# Mutations at the Interface Between a Nanobody and a 3-Hydroxyacyl-ACP Dehydratase

The target is 3-hydroxyacyl-ACP dehydratase from Betaproteobacteria.

Target sequence: MEVESALEFAADHPAFEGHFPGAPIVPGVLLLDAALHALEQSGHVVTEVASAKFLRPVGPGESLSLACQLERTGRARFVMSRGPENVASGQLVLGANA

Starting design, a nanobody numbered sequentially along its chain: QVQLQESGGGLVQAGGSLRLSCAASGRTLRIRTMGWFRQAPGTEREFVAAILTLIGDTYYADSVKGRFTISIDKAKNTVYLQMNSLKPEDTAVYYCAAARRLTDGGAYDYWGQGTQVTVSS

Predicted starting complex, target first:
Amino acid sequence: MEVESALEFAADHPAFEGHFPGAPIVPGVLLLDAALHALEQSGHVVTEVASAKFLRPVGPGESLSLACQLERTGRARFVMSRGPENVASGQLVLGANA
Amino acid sequence: QVQLQESGGGLVQAGGSLRLSCAASGRTLRIRTMGWFRQAPGTEREFVAAILTLIGDTYYADSVKGRFTISIDKAKNTVYLQMNSLKPEDTAVYYCAAARRLTDGGAYDYWGQGTQVTVSS
């Protein structure tokens, strides 16, 4: 079973305007947030990030595809791509209740 | 609804240590960021530290790097701030905050009541 989404982060996205004194959230966590959100919108609850790899930087306005594959072990694997290039991937642990 | 309750504040001499705790209760399953802020009289509330609850990444204000450590016990829904090498300028009310999305400190959804930390020379 798969969950697929198209993703884009506008140039004025709050993550690019964030105010940490000296330490804004990096683009990798924004990609992770998008994967968590997509699974939650599909009725799943994520309770743990088992792994995450951020392979390429992603800037504003770039079109990305997210594919999530549900596994029998109560996990989901996600891959984000920009055209043929993977930009992020990982595994998530799903909870019993949404 | 998420409720946050800070504890562990008090009076300590300069150079000493304190550990603050923040227990979260209510609908905590979707909390993605927890953090600490502080406010001294006559100043704006300032960011101290944050932790991303699912991956454990941490962020610190420059003024506390190397002295403060944020950590989380997910089983207890509790975040901690270990404060070492305390200075009089660390004196403030410390607030726990929580967000439902990943954030660096600007958009927190829930706030605690605050706990006073006083560092005497």

Everything said here about structure and binding is computed, not measured.

## R32H + A107D

The interaction made by the R32H + A107D variant is predicted to gain strength over the starting design, so both mutations are carried forward. In the starting design, the binder's R32, in CDR1, forms a salt bridge with the target's E40. H32 gives this up and makes only slight contact with the target's V46. Position 107, in CDR3, has no steady target contact before or after. The modelled pose shifts as well: the binder's L54 gains packing against the target's T47, while the binder's L29 and L52 lose theirs against V45 and V29. These contacts do not explain the gain, and the mutations are not separated.

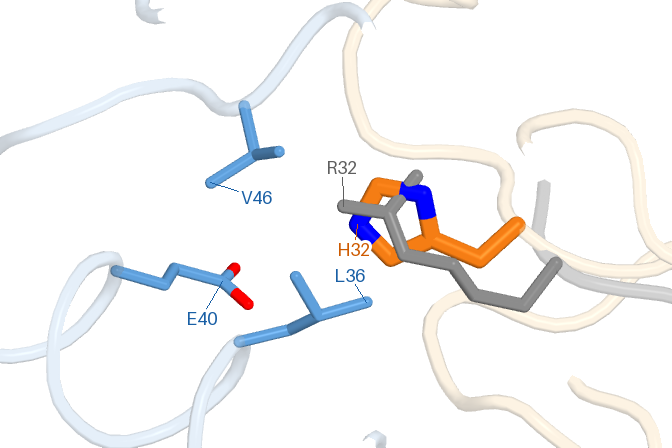
Close-up of R32H, with the old side chain in gray, the new one in orange, and the target's L36, E40 and V46 in blue. In every panel, a dashed line is a polar contact in that particular model; the description keeps to bonds found in a majority of the models.

## R30Q + Y59F

The R30Q + Y59F mutations compromise predicted affinity for the target, and the current lead stays as it was. In that lead, the side chain of the binder's R30, in CDR1, hydrogen-bonds to the backbone of the target's H44. Q30 loses this bond and only grazes the target's V45. The binder's Y59, in CDR2, touches the target's V29 lightly, and F59 has no steady contact. The binder's L52 regains packing on V29, but this does not offset the rest. Glutamine is shorter than arginine and uncharged, which may contribute, although Y59F could share the blame.

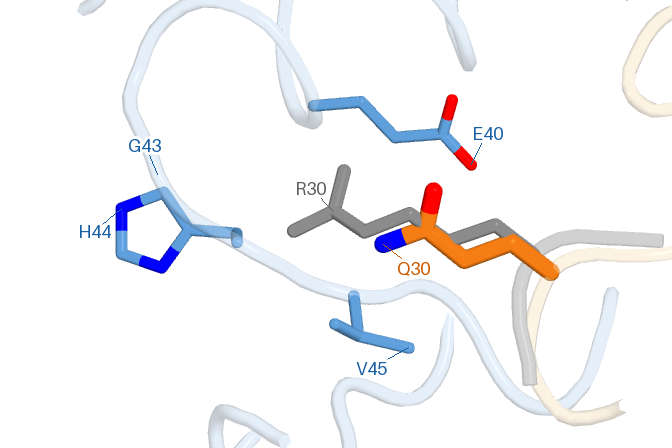
Close-up of R30Q, with the target's E40, G43, H44 and V45.

## D104P

Due to D104P, the modelled interaction is reinforced, and P104 joins the current lead. The binder's D104 lies in CDR3 and makes only marginal contact with the target's H19; P104 makes no steady contact at all. The contacts therefore do not account for the improvement. Proline restricts the backbone, so a loop better held in its binding shape is one possible reason, but only an inference.

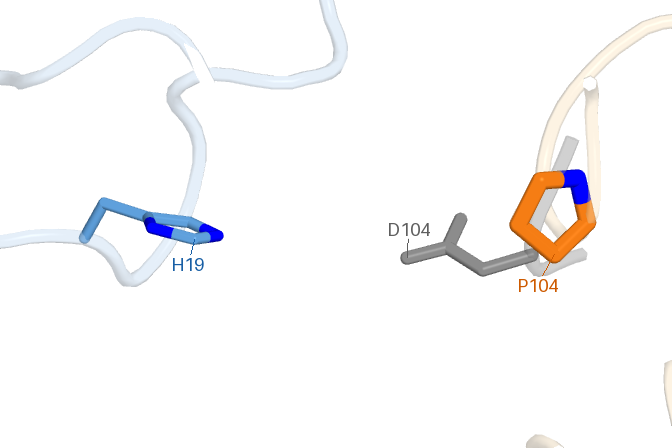
Close-up of D104P, with the target's H19.

## R100Q + R101S

For R100Q + R101S, relative to the current lead, predicted binding deteriorates sharply, and neither mutation is kept. Both residues are in the binder's CDR3. Position 100 brushes the target's E40 with either side chain. R101 does much more in the lead: it packs against the target's D33 and H37, forms a salt bridge with D33 and hydrogen-bonds to H37. S101 retains only a light touch on D33, and the binder's I55 also loses its packing on the target's L32. Serine is small and uncharged, so it probably cannot replace arginine opposite an acid, though the variant does not isolate R101S.

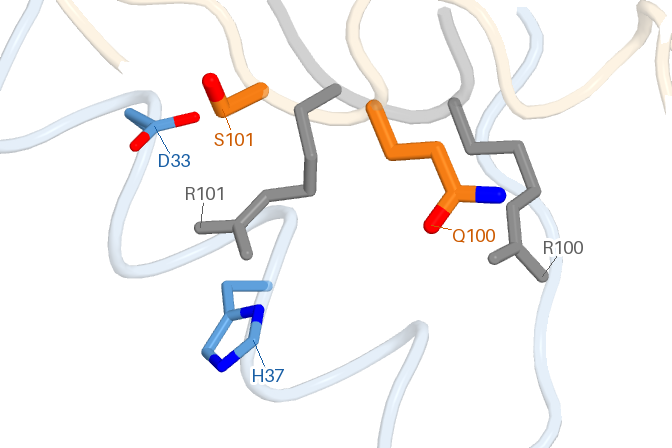
Close-up of R101S and R100Q, with the target's D33 and H37.

## R101F

The interaction made by the R101F variant loses much of its predicted strength against the current lead, which is retained. This mutation tests the binder's position 101 alone. The arginine's packing, salt bridge and hydrogen bond at the target's D33 and H37 have no dependable replacement, because the model no longer settles on a binding pose. Phenylalanine is large and aromatic but has no charge to pair with D33, a plausible reason for the loss.

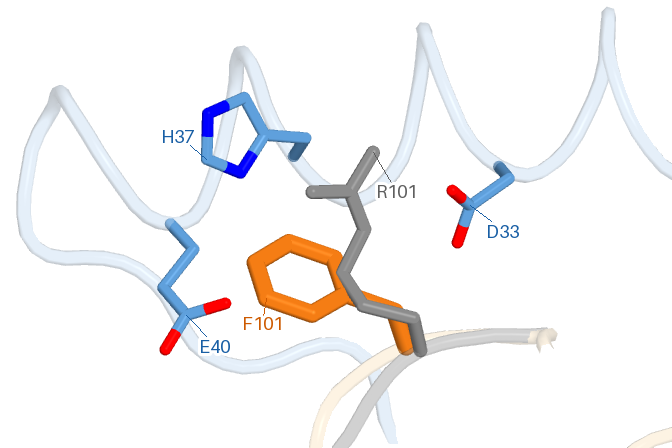
Close-up of R101F, with the target's D33, H37 and E40.

## L54R + L102V

The L54R + L102V mutations severely compromise predicted affinity for the target, and the lead is unchanged. In the lead, the binder's L54, in CDR2, packs against the target's L36, T47 and V49. The binder's L102, in CDR3, packs against V29, L32, D33 and L36, while its backbone hydrogen-bonds to D33. With both residues changed, no pose is predicted reliably. Placing a charged arginine beside L36 and V49 is likely to be unfavorable, but the shorter valine at 102 may also matter.

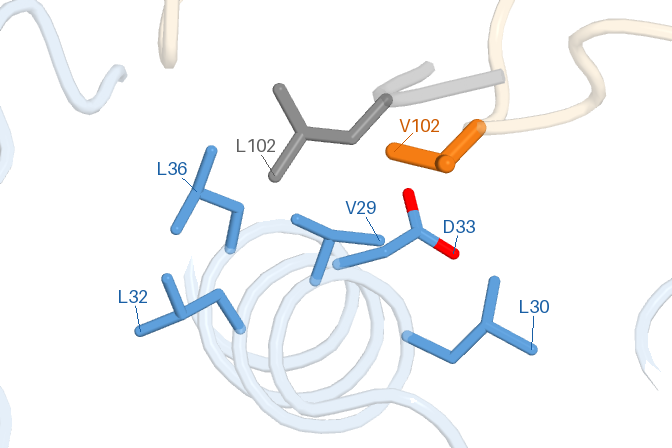
Close-up of L102V, with the target's V29, L30, L32, D33 and L36.

## L54V + L102K

Due to L54V + L102K, the modelled interaction is badly undermined, and the lead again stands. The same binder positions are involved, so the same leucine contacts with the target are at stake, and again no trustworthy pose emerges. At 102, lysine brings a positive charge near the target's D33 but also into the company of V29, L32 and L36, where a charged group is probably costly. The smaller V54 could contribute too; the variant cannot divide the loss between them.

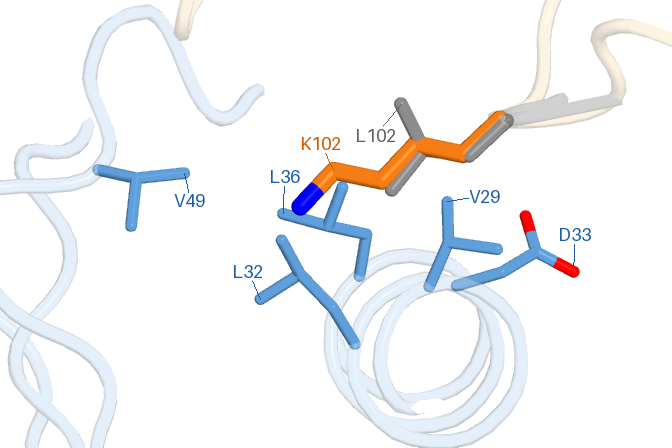
Close-up of L102K, with the variant laid onto the earlier design's pose and the target's V29, L32, D33, L36 and V49.

## R101I

For R101I, relative to the current lead, predicted binding deteriorates sharply, and R101 remains. Isoleucine replaces the CDR3 arginine that holds the target's D33 through a salt bridge and H37 through packing and a hydrogen bond. The prediction offers no firm pose for the variant. Isoleucine is hydrophobic and cannot pair with the negative charge of D33, which probably explains at least part of the loss.

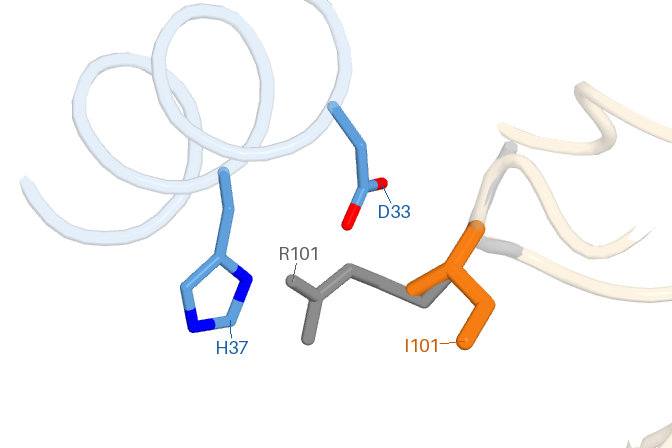
Close-up of R101I, with the variant laid onto the earlier design's pose and the target's D33 and H37.

## I55R

The interaction made by the I55R variant loses much of its predicted strength against the current lead, and the mutation is dropped. The binder's I55, in CDR2, packs against the target's L32 and V49 in the lead. With R55, the modelled pose is no longer dependable. Here the mutation stands alone, so the loss can be assigned to it: a long, charged side chain is presumably a poor substitute for isoleucine against two hydrophobic residues.

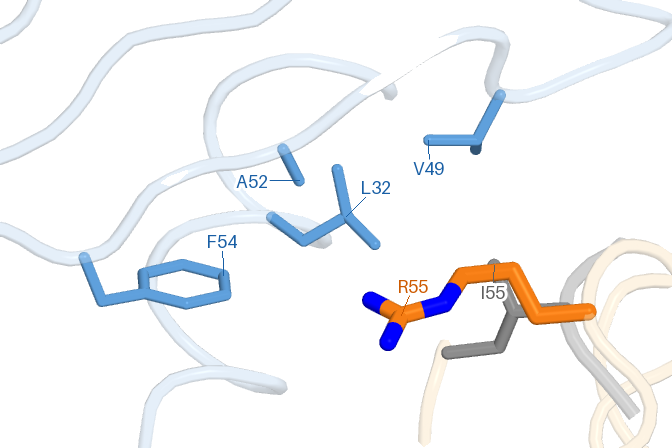
Close-up of I55R, with the variant laid onto the earlier design's pose and the target's L32, V49, A52 and F54.

## L29S + H32R

The L29S + H32R mutations compromise predicted affinity for the target, and the lead keeps L29 and H32. Both positions are in the binder's CDR1. H32 hydrogen-bonds to the target's E40; R32 instead forms a salt bridge with E40 and hydrogen-bonds to the backbone of V46. L29 lightly touches the target's V45, V46 and A96, and S29 has no steady contact. The added polar contacts at 32 do not rescue the pair. Losing a hydrophobic side chain at 29 may be part of the cost, but the two effects are not isolated.

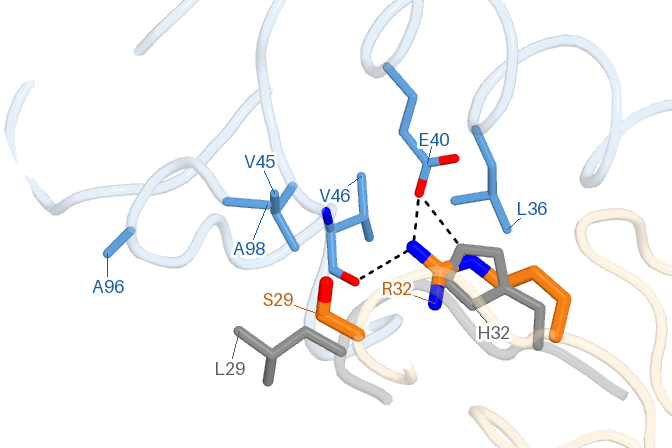
Close-up of H32R and L29S, with the target's L36, E40, V45, V46, A96 and A98.

## L52H

Due to L52H, the modelled interaction is reinforced, and H52 enters the current lead. The binder's L52, in CDR2, packs on the target's V29. H52 keeps that packing and adds both packing and a hydrogen bond at D33. The pose shifts, bringing the binder's H32 into contact with D33 and L36, including a hydrogen bond to D33. In exchange, the binder's L54 and I55 leave V49, and R101 loses its packing on D33. Histidine's polar ring probably suits a spot where a hydrophobic residue and an acid sit together.

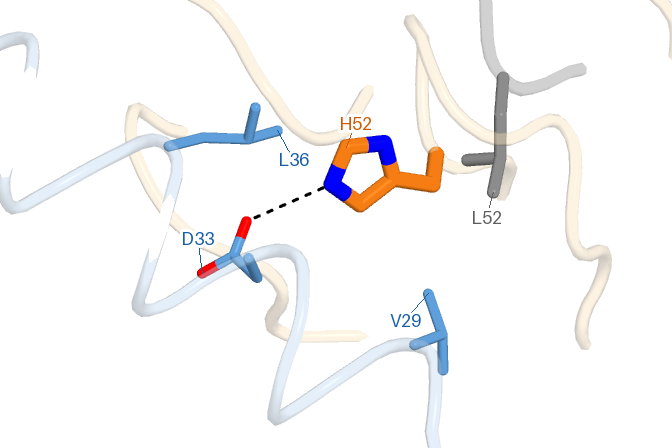
Close-up of L52H, with the target's V29, D33 and L36.

## R30K + R101K

For R30K + R101K, relative to the current lead, predicted binding deteriorates, and both arginines stay. In CDR1, K30 packs on the target's E40 just as R30 does. In CDR3, K101 still packs on H37 but loses the salt bridge that R101 forms with D33. The lost salt bridge is the likelier reason, which would mean that positive charge alone is not enough at 101. Because the mutations come together, a contribution from R30K cannot be excluded.

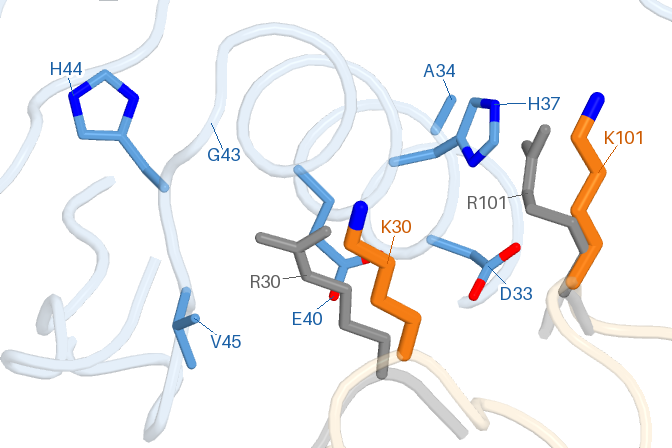
Close-up of R101K and R30K, with the target's D33, A34, H37, E40, G43, H44 and V45.

## D57L

The interaction made by the D57L variant loses predicted strength against the current lead, so D57 is retained. The binder's D57, in CDR2, packs on the target's V29, and L57 does the same. Leucine might look the more natural partner for valine, yet the variant fares worse. The contacts do not show why.

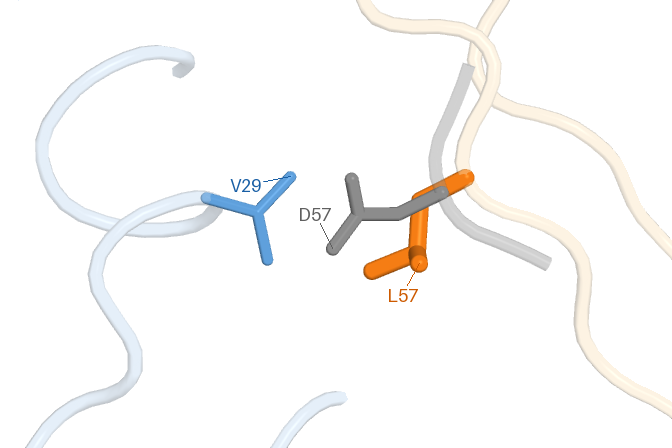
Close-up of D57L, with the target's V29.

## L29W + L102Y

The L29W + L102Y mutations spare predicted affinity for the target: the variant ranks about level with the current lead but does not replace it. In CDR1, W29 packs on the target's A98 where L29 packs on V45. In CDR3, Y102 keeps the packing on A15, V29 and D33 and the backbone hydrogen bond to D33, losing only L30. The binder's R30 also loses its packing on E40. The largely preserved contacts at 102 fit a neutral result, although opposing effects could be hidden in the pair.

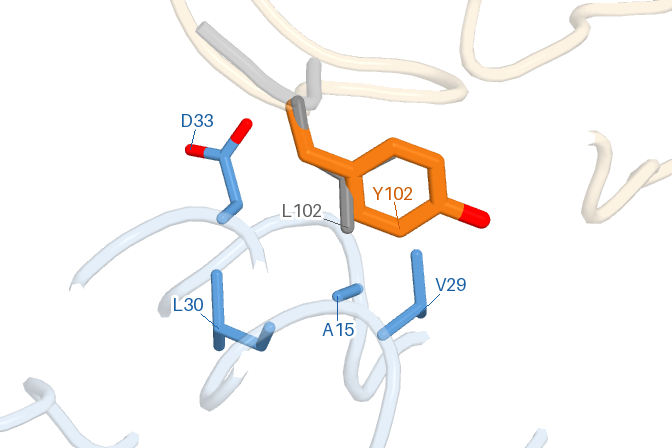
Close-up of L102Y, with the target's A15, V29, L30 and D33.

## R101L

Due to R101L, the modelled interaction is undermined, and the lead keeps its arginine. L101 still packs on the target's H37 but has no salt bridge with D33. The binder's L29 also loses its packing on V45. Leucine is uncharged, so the missing charge pairing with D33 is the probable reason for the loss.

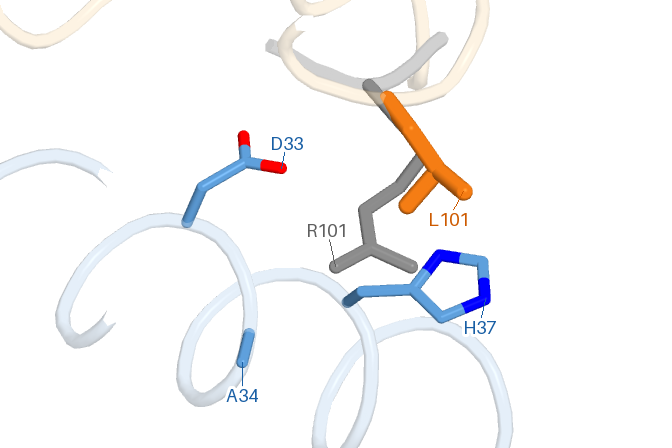
Close-up of R101L, with the target's D33, A34 and H37.

## L54I + I55V

For L54I + I55V, relative to the current lead, predicted binding improves, and both mutations are carried forward. These neighbors sit in the binder's CDR2. I54 keeps its packing on the target's L36 and exchanges T47 for E48. V55 packs on V29 and L32, as I55 does. Both replacements are hydrophobic and branched next to the backbone, which may suit this surface, but the contacts change too little to explain the gain or to divide it between them.

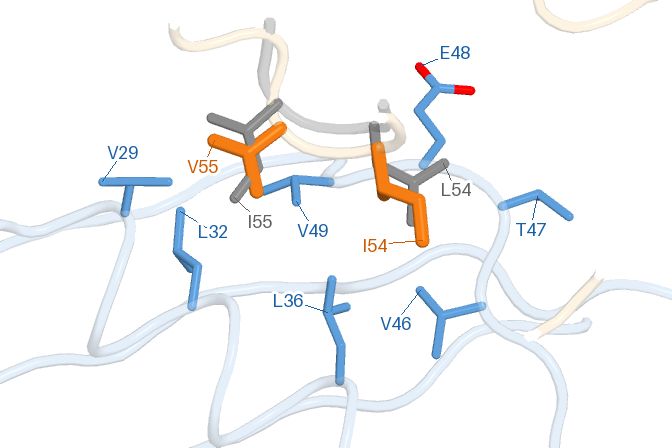
Close-up of L54I and I55V, with the target's V29, L32, L36, V46, T47, E48 and V49.

## H52K

The interaction made by the H52K variant loses much of its predicted strength against the current lead, which keeps H52. The binder's H52 packs on the target's V29 and D33 and hydrogen-bonds to D33. Lysine could in principle pair with that acid, yet the model finds no convincing pose. Its long, charged chain is probably a poor match for V29, whereas histidine serves both neighbors.

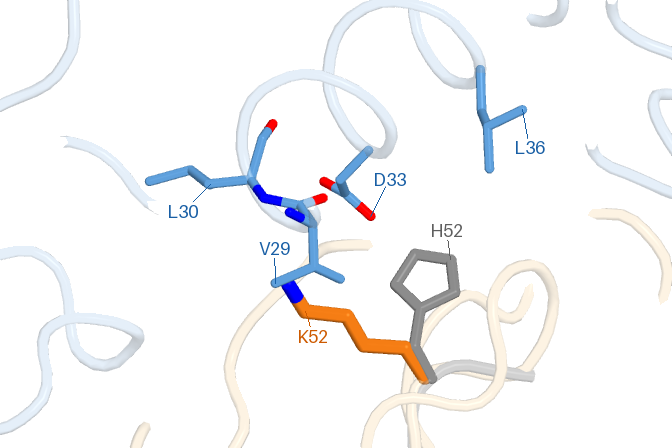
Close-up of H52K, with the variant laid onto the earlier design's pose and the target's V29, L30, D33 and L36.

## The Overall Best Design

The overall best is the lead established by L54I + I55V. It carries R32H, A107D, D104P, L52H, L54I and I55V, and its predicted binding is far better than that of the starting design.

Best design: QVQLQESGGGLVQAGGSLRLSCAASGRTLRIHTMGWFRQAPGTEREFVAAIHTIVGDTYYADSVKGRFTISIDKAKNTVYLQMNSLKPEDTAVYYCAAARRLTPGGDYDYWGQGTQVTVSS

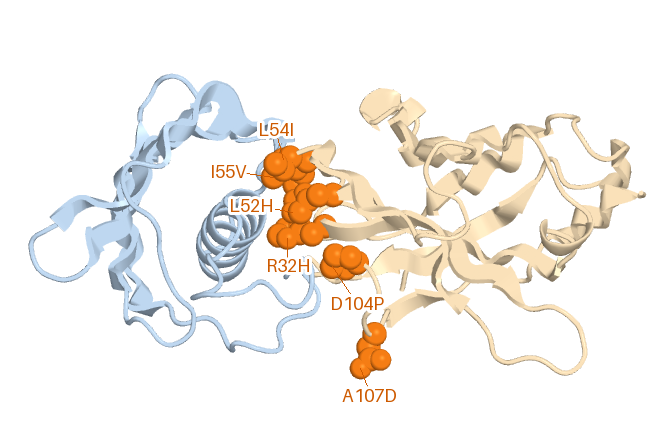
The whole final complex, with the target in pale blue, the binder in pale orange, and the side chains that differ from the start as orange spheres.

## What This Target Wants From a Binder

The target's D33 is the center of the modelled interface, and the predictions favor arginine at binder position 101 to meet it. Phenylalanine, isoleucine and leucine each lose predicted binding there on their own; serine and lysine do so in pairs. Packing on H37 is not a sufficient substitute for the salt bridge.

At position 52, the predictions favor histidine, which reaches both V29 and D33. Leucine is weaker and lysine much worse, so a positive charge near D33 is not automatically useful.

Positions 54 and 55 call for hydrophobic side chains against L32, L36 and V29. Isoleucine at 54 with valine at 55 is the favored pair. Arginine at 55 is clearly to be avoided; arginine or valine at 54 appears only in failed pairs. Position 102 also suits a sizable, uncharged side chain: leucine works and tyrosine seems tolerated, while valine and lysine remain suspect, not proven, causes of loss.

In CDR1, the predictions lean toward arginine at 30, a hydrophobic residue at 29 and histidine at 32, which in the best design contacts D33, L36, H37 and E40. These preferences are less certain, since every mutation there came with another. Proline at 104 is favored, and in the best design it packs on P14 and A15. Aspartate at 57 is worth keeping, though the contacts do not reveal why.